# Editing a minibinder against amidophosphoribosyltransferase

Target, amidophosphoribosyltransferase from Ktedonobacterales: MLCDTCLLAIPWLQPPLCRLCGLPQLAGQACRRCLYHPLQLSGLRAISSYQEPLRSSIHALKYNGNTRLADPLGVLQAQAYQRHHLDADLIIPVPLHQERLRQRGYNQAALLAQSCAATLQIPLETTLLYRGKTTSTQVALTALERRENLRGAFYCAPDSTTKTVFKRKILIIDDVSTTGATLEACAAPLFAAGAQAVWGLVLARPIVTKATGPA

Starting binder, 64 residues: DFKKRKEEILKAIEEWAKEFPEVGLVKEIFNYVKSIDVKGPEELSDVEIYGQYAYDLVIEYLEQ

A model of the two together, with the target as the first chain:
């Protein structure tokens, strides 16, 4: 469980942040990544870099079956929503492929989204978005498989999706995002169904600097 | 075994760093992952997250 001292110790990403990807940047400087490769999202925000105390909490939630952590972590995401003045009328978790769901027993993104949505009193939708391909270990894939796995990994449910998604401001919830690629892949079918905006909100993002070793 | 899995991920990142030197952050991720002493599942989880980061950077580059 996250204690009050741990909550106060969270190293929230501090402004200035890139307007699009939410990573720290120096004031007056363009986000280099987004200048050349703008995210196909309305925006992405994280609570902190991938470091303590969130690192251990994410691991416990994701791999040690400590699903009780989803409640306070989802409340933290609701606080991030408010801190960044996000504006959503529908919350959707990143779906987990059924093979991984069977192995893990739960979708951690769905548990986080459930807590966040309840705190914000925003509708939660868990049946619209599907993960169509197995992406169990992208790190071990060949170059050809790497290119193909990024594309078309997610689909919307037919018919009901248009009425639920059209003109909606959607917030996608996950635990960790690296470049935002998974969130972009989730957003694509939502935009195709007529979503007005699609934001991502995660607990943490890994950051590597050229000058230093591990934090 | 955790160390075997780290070695697999590290080898993949190394190959990507050599194949795509234009994506300079991948080499830095390799150096960081190499430094992780994997004693159990928490450290392996760190390795996997950074391996995914390197993979995502490479895919982004290839889709240009």
């Amino acid at each position: 469980m996250l204690c009050d001292t741990c909550l106060l110790a969270i190293p929230w990403l501090q402004p200035p942040l890139c307007r699009l990807c939410g990573l720290p940047q120096l004031a007056g400087q363009a986000c280099r990544r987004c200048l050349y490769h703008p995210l196909q999202l309305s925006g992405l925000r994280a609570i902190s870099s991938y470091q303590e105390p969130l690192r251990s909490s994410i691991h416990a939630l994701k791999y040690n079956g400590n699903t009780r952590l989803a409640d306070p972590l989802g409340v933290l995401q609701a606080q991030a929503y408010q801190r960044h003045h996000l504006d959503a009328d529908l919350i959707i978790p990143v779906p987990l492929h059924q093979e991984r769901l069977r192995q893990r027993g739960y979708n951690q993104a769905a548990l986080l989204a459930q807590s966040c949505a309840a705190t914000l009193q925003i509708p939660l939708e868990t049946t619209l978005l599907y993960r169509g391909k197995t992406t169990s270990t992208q790190v071990a894939l060949t170059a050809l498989e790497r290119r193909e796995n990024l594309r078309g990994a997610f689909y919307c449910a037919p018919d009901s999706t248009t009425k639920t998604v059209f003109k909606r401001k959607i917030l996608i919830i996950d635990d960790v995002s690296t470049t935002g690629a998974t969130l972009e892949a989730c957003a694509a079918p939502l935009f195709a169904a007529g979503a007005q905006a699609v934001w991502g909100l995660v607990l943490a993002r890994p950051i590597v600097t050229k000058a230093t070793g591990p934090a | 075994d955790f160390k075997k899995r780290k070695e697999e991920i590290l080898k993949a990142i190394e190959e990507w760093a050599k194949e795509f030197p234009e994506v300079g952050l991948v080499k830095e991720i390799f150096n960081y992952v190499k430094s992780i002493d994997v004693k159990g599942p928490e450290e392996l989880s760190d390795v996997e997250i950074y391996g995914q980061y390197a993979y995502d950077l490479v895919i982004e580059y290839l889709e240009q």

The target's site includes helical residues R33, R55, H59 and Y63, and loop residues Y50, L150, T178, T179, P206 and V208. The binder meets it mainly with helix 3, where every edit falls unless noted. All structures and binding outcomes here are computed, not measured.

## 1. I49R

Binder I49 packs against target Y50 and P206. Does I49R strengthen, weaken or preserve binding?

Prediction: It weakens binding greatly. No reliable pose emerges, probably because a long, charged side chain fits poorly against these rings.

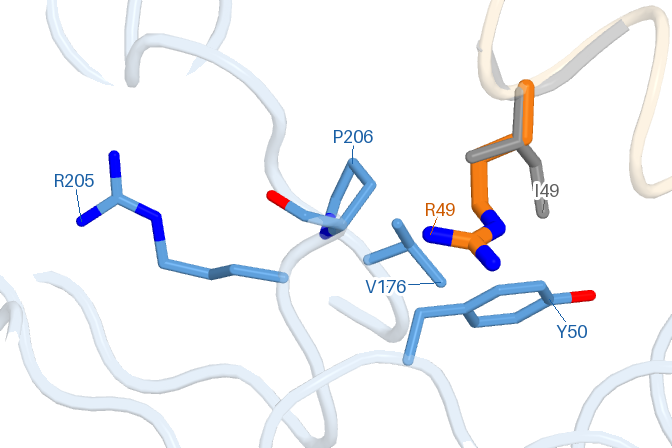
I49R overlaid on the earlier pose near target Y50 and P206, with the old side chain gray, the new one orange and target residues blue. Only one of the repeated predictions is pictured each time, with dashes for its possible hydrogen bonds; the description keeps to bonds found in a majority of the models.

## 2. I59E

Binder I59 rests on target R146 and L150. How would you characterise binding after I59E?

Prediction: Improved binding. E59 only grazes target R147 and E148. Binder Y53 gains target V208, while helix 2 loses target K210 and P214. The contacts do not explain the gain, though an acid may suit this arginine-rich loop. I59E is carried forward.

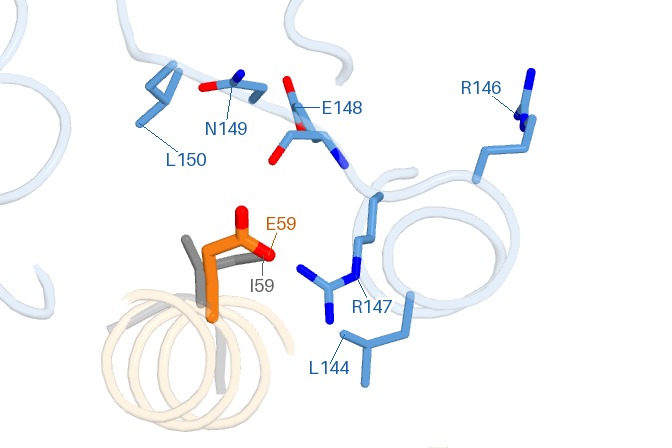
I59E beside target R146, R147, E148 and L150.

## 3. Y50N

The binder's own Y50 lies against target P206 and V208. Does Y50N sacrifice binding strength?

Prediction: Yes, a great deal. The model cannot place the binder with confidence. Asparagine is likely too small and polar to cover this hydrophobic patch.

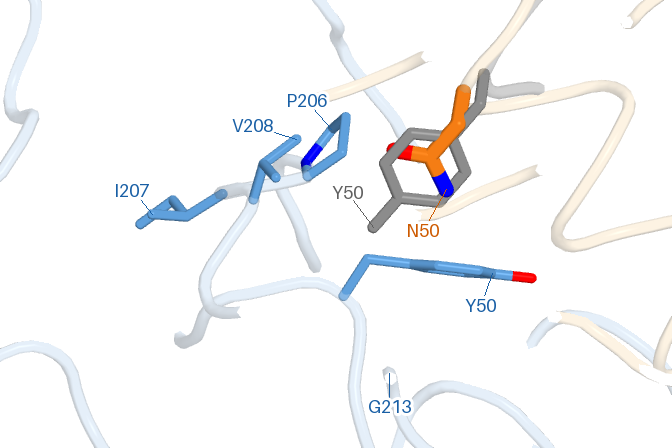
Y50N near target P206 and V208.

## 4. Y50M

Methionine now replaces that same binder tyrosine over target P206 and V208. Does this variant bind worse than the running best?

Prediction: Yes, it binds worse. M50 touches target V208 and P214, but both it and binder I49 lose P206. A flexible hydrophobic chain seems only a partial substitute for the ring.

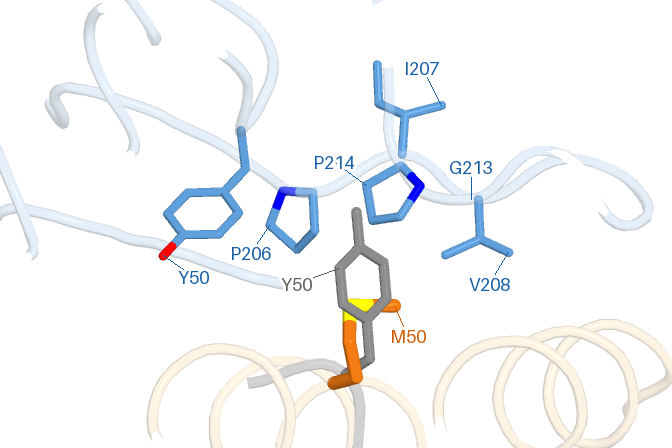
Y50M with target P206, V208 and P214.

## 5. E42L

Binder E42 forms a salt bridge with target R55, hydrogen-bonds to S56 and leans on H59. What is your estimate for E42L?

Prediction: Stronger binding. L42 packs against R55 and H59, and the pose shifts, costing binder D46 its hydrogen bond to target Y50. Covering the arginine's stem and the histidine ring may be worth more than the polar bonds. E42L is kept.

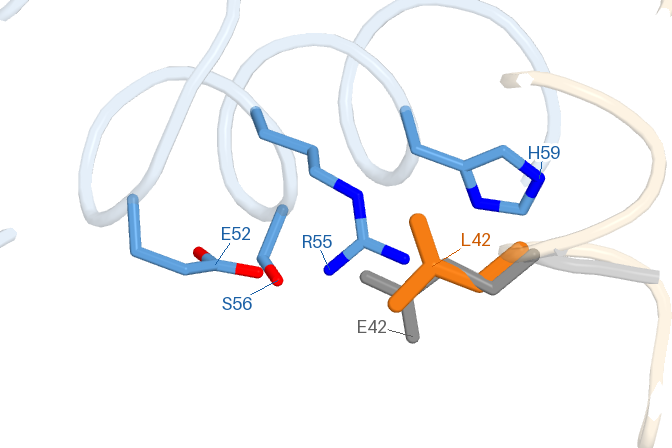
E42L beside target R55, S56 and H59.

## 6. D56E

Binder D56 pairs with target R151, hydrogen-bonds to T178 and touches T179. How does binding fare with D56E?

Prediction: Essentially unchanged. In a shifted pose, E56 gives up the salt bridge but hydrogen-bonds to both threonines and the T179 backbone, apparently an even trade. The running best keeps D56.

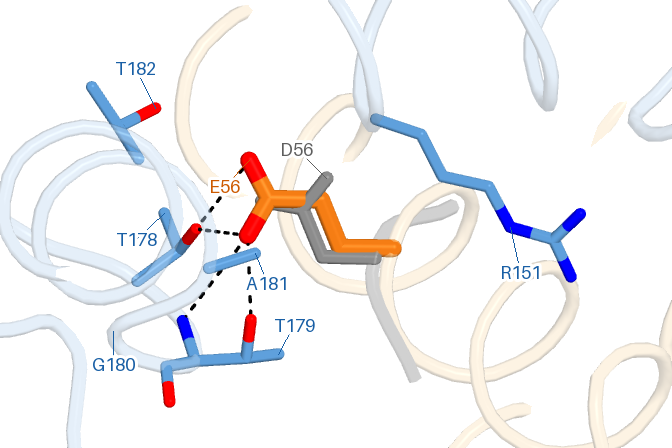
D56E with target R151, T178 and T179.

## 7. L42V and L57E

Binder L42 covers target R55 and H59, while binder L57 rests on target T179. Do L42V and L57E together cost binding strength?

Prediction: Yes, heavily, leaving no dependable pose. Valine shortens one hydrophobic contact and glutamate puts charge into another. Either could be responsible.

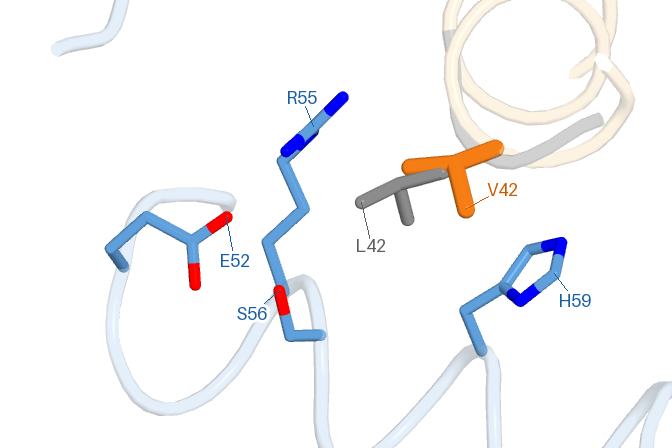
L42V near target R55 and H59.

## 8. Y32F and L62F

Binder Y32, in helix 2, touches target G213 and P214, while binder L62 has no lasting target contact. Is a variant with Y32F and L62F a worse binder than the running best?

Prediction: Yes, it is worse. F32 moves to target V208, and F62 still makes no stable contact. The pose shifts, and binder P41 and L42 lose target H59, which may explain the decline. Neither edit is isolated.

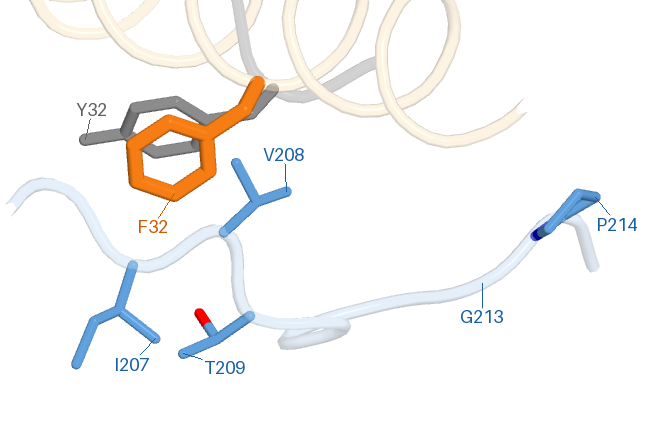
Y32F with target V208, G213 and P214.

## 9. I49K and D56N

Binder I49 sits on target Y50 and P206, and binder D56 engages target R151, T178 and T179. Do I49K and D56N strengthen, weaken or preserve binding?

Prediction: They weaken it sharply, and no credible pose remains. Lysine at 49 is a suspect, given the arginine result, but removing the charge at 56 may also matter.

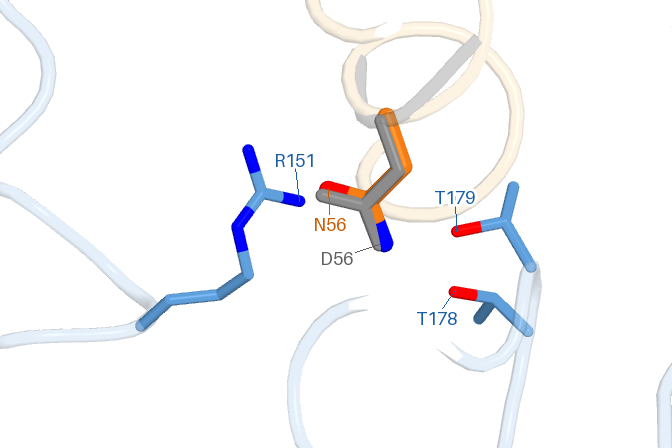
D56N overlaid on the earlier pose near target R151, T178 and T179.

## 10. Q52M and L57D

Binder Q52 only brushes target T178, and binder L57 packs against target T179. What outcome do you expect from Q52M with L57D?

Prediction: Severely impaired binding, with no trustworthy pose. Both variants with an acid at 57 fare badly, suggesting a need for hydrophobic packing there, though each carries a second edit.

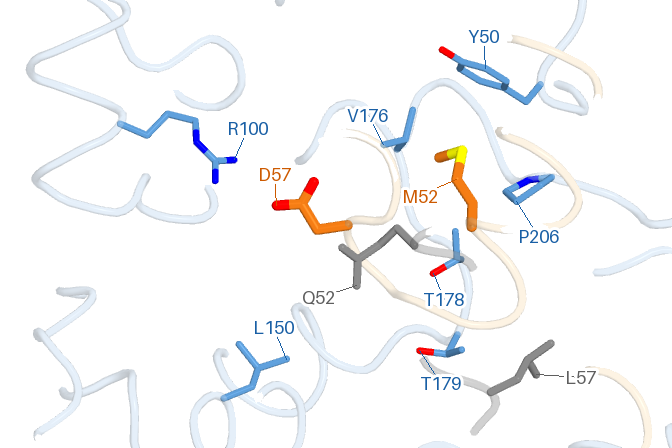
Q52M and L57D near target L150, T178 and T179.

## 11. E43Y

In the running best, binder E43 forms a salt bridge with target R55. Does E43Y give up binding strength?

Prediction: Yes, strength falls. Y43 hardly reaches R55, and the pose shifts. New contacts elsewhere, such as binder W16 on target V139, seem not to repay the lost charge pair.

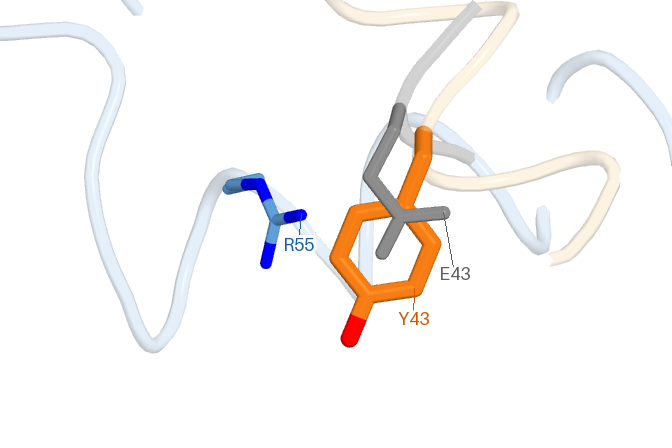
E43Y beside target R55.

## 12. I49V

Binder I49 contacts the rings of target Y50 and P206. Does I49V leave the binder worse than the running best?

Prediction: No, it binds about the same. V49 keeps both contacts in a shifted pose, so a smaller branched hydrophobe appears sufficient. The running best retains I49.

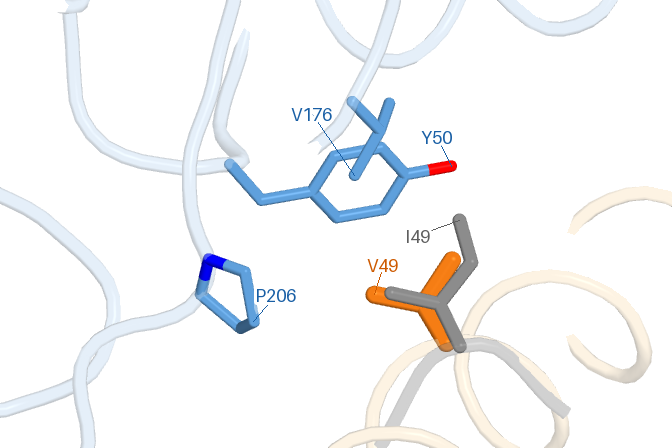
I49V with target Y50 and P206.

## 13. I49T and V58P

Binder I49 lies on target Y50 and P206, whereas binder V58 has no consistent target contact. What is your estimate for I49T with V58P?

Prediction: Much weaker binding, without a convincing pose. Threonine brings a hydroxyl into a hydrophobic contact, and proline can break a helix. Their effects cannot be separated.

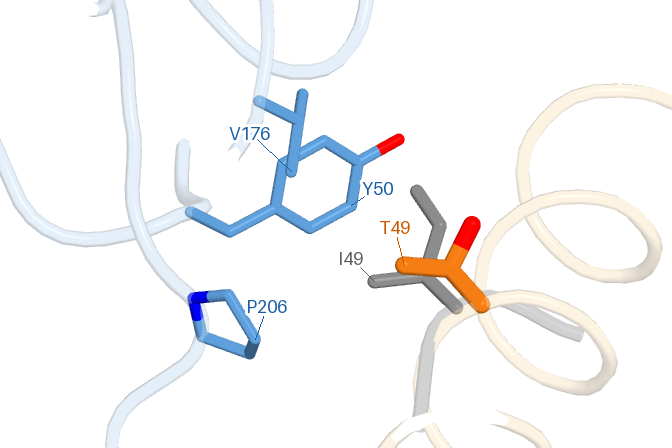
I49T overlaid on the earlier pose near target Y50 and P206.

## 14. Q52Y

Binder Q52 makes only glancing contact with target T178. How would you characterise binding after Q52Y?

Prediction: Impaired binding. Y52 reaches target L144 and L150, and binder L25 gains target V208. These added contacts do not explain the loss.

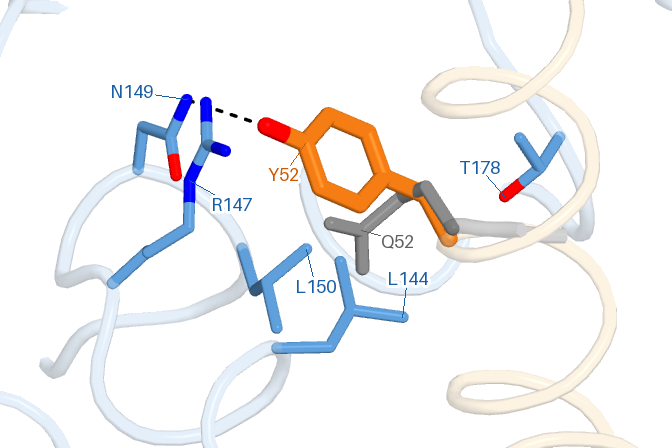
Q52Y with target L144, L150 and T178.

## 15. Y53F

Binder Y53 packs against target T178, T179 and P206. Does Y53F sacrifice binding strength?

Prediction: Yes, strength is lost. F53 keeps those contacts and adds target V208, but binder P41 loses its backbone hydrogen bond to target H59. I49V loses that bond without a predicted penalty, so the hydroxyl's role remains unclear.

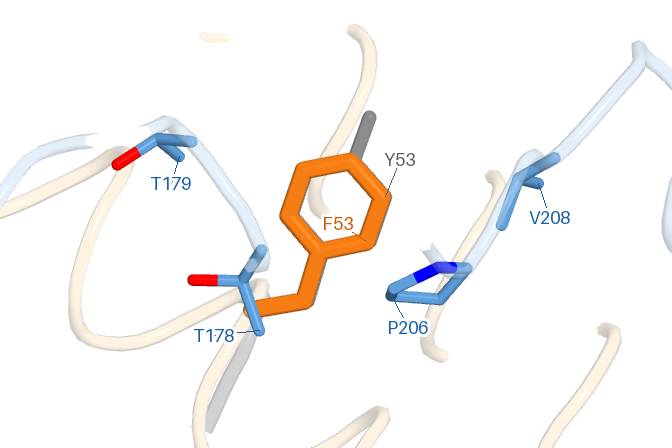
Y53F with target T178, T179, P206 and V208.

## 16. P41S and E63L

Binder P41 makes a backbone hydrogen bond to target H59, and binder E63 just skims target R151. With P41S and E63L, is binding worse than for the running best?

Prediction: No, it is better. S41 keeps the backbone bond and adds another hydrogen bond to H59, while L63 packs against target L150. The pose shifts, bringing binder I29 onto target V208. Either edit could supply the gain, and both are kept.

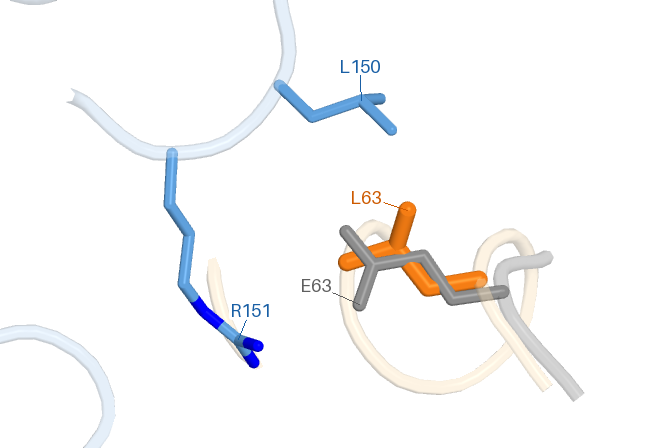
E63L beside target L150 and R151.

## What this target wants

The best design carries P41S, E42L, I59E and E63L. Its modelled interface is confident, and its predicted binding is far better than the start's.

Final binder: DFKKRKEEILKAIEEWAKEFPEVGLVKEIFNYVKSIDVKGSLELSDVEIYGQYAYDLVEEYLLQ

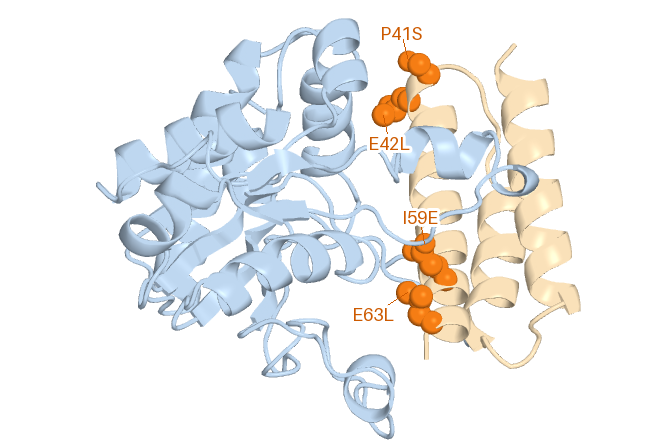
The final complex, with the target pale blue, the binder pale orange and the changed side chains as orange spheres.

The predictions favor a hydrophobic centre on binder helix 3: isoleucine or valine at 49 against target Y50 and P206, tyrosines at 50 and 53 around target P206, and probably leucine at 57 on target T179. Toward one end, they favor leucine at 42 over target R55 and H59. Serine at 41 and leucine at 63 are supported as a pair.

Acids suit the surrounding polar sites. Aspartate or glutamate serves at 56, by target T178, and glutamate is preferred to tyrosine at 43. In the final model, binder D46, E59 and E60 pair with target R55, R151 and R33, respectively.

The predictions argue against positive charge at 49, replacing either central tyrosine, and tyrosine at 52. Acids at 57 and proline at 58 are also suspect, though neither is tried alone. Extra contacts do not by themselves mean better predicted binding.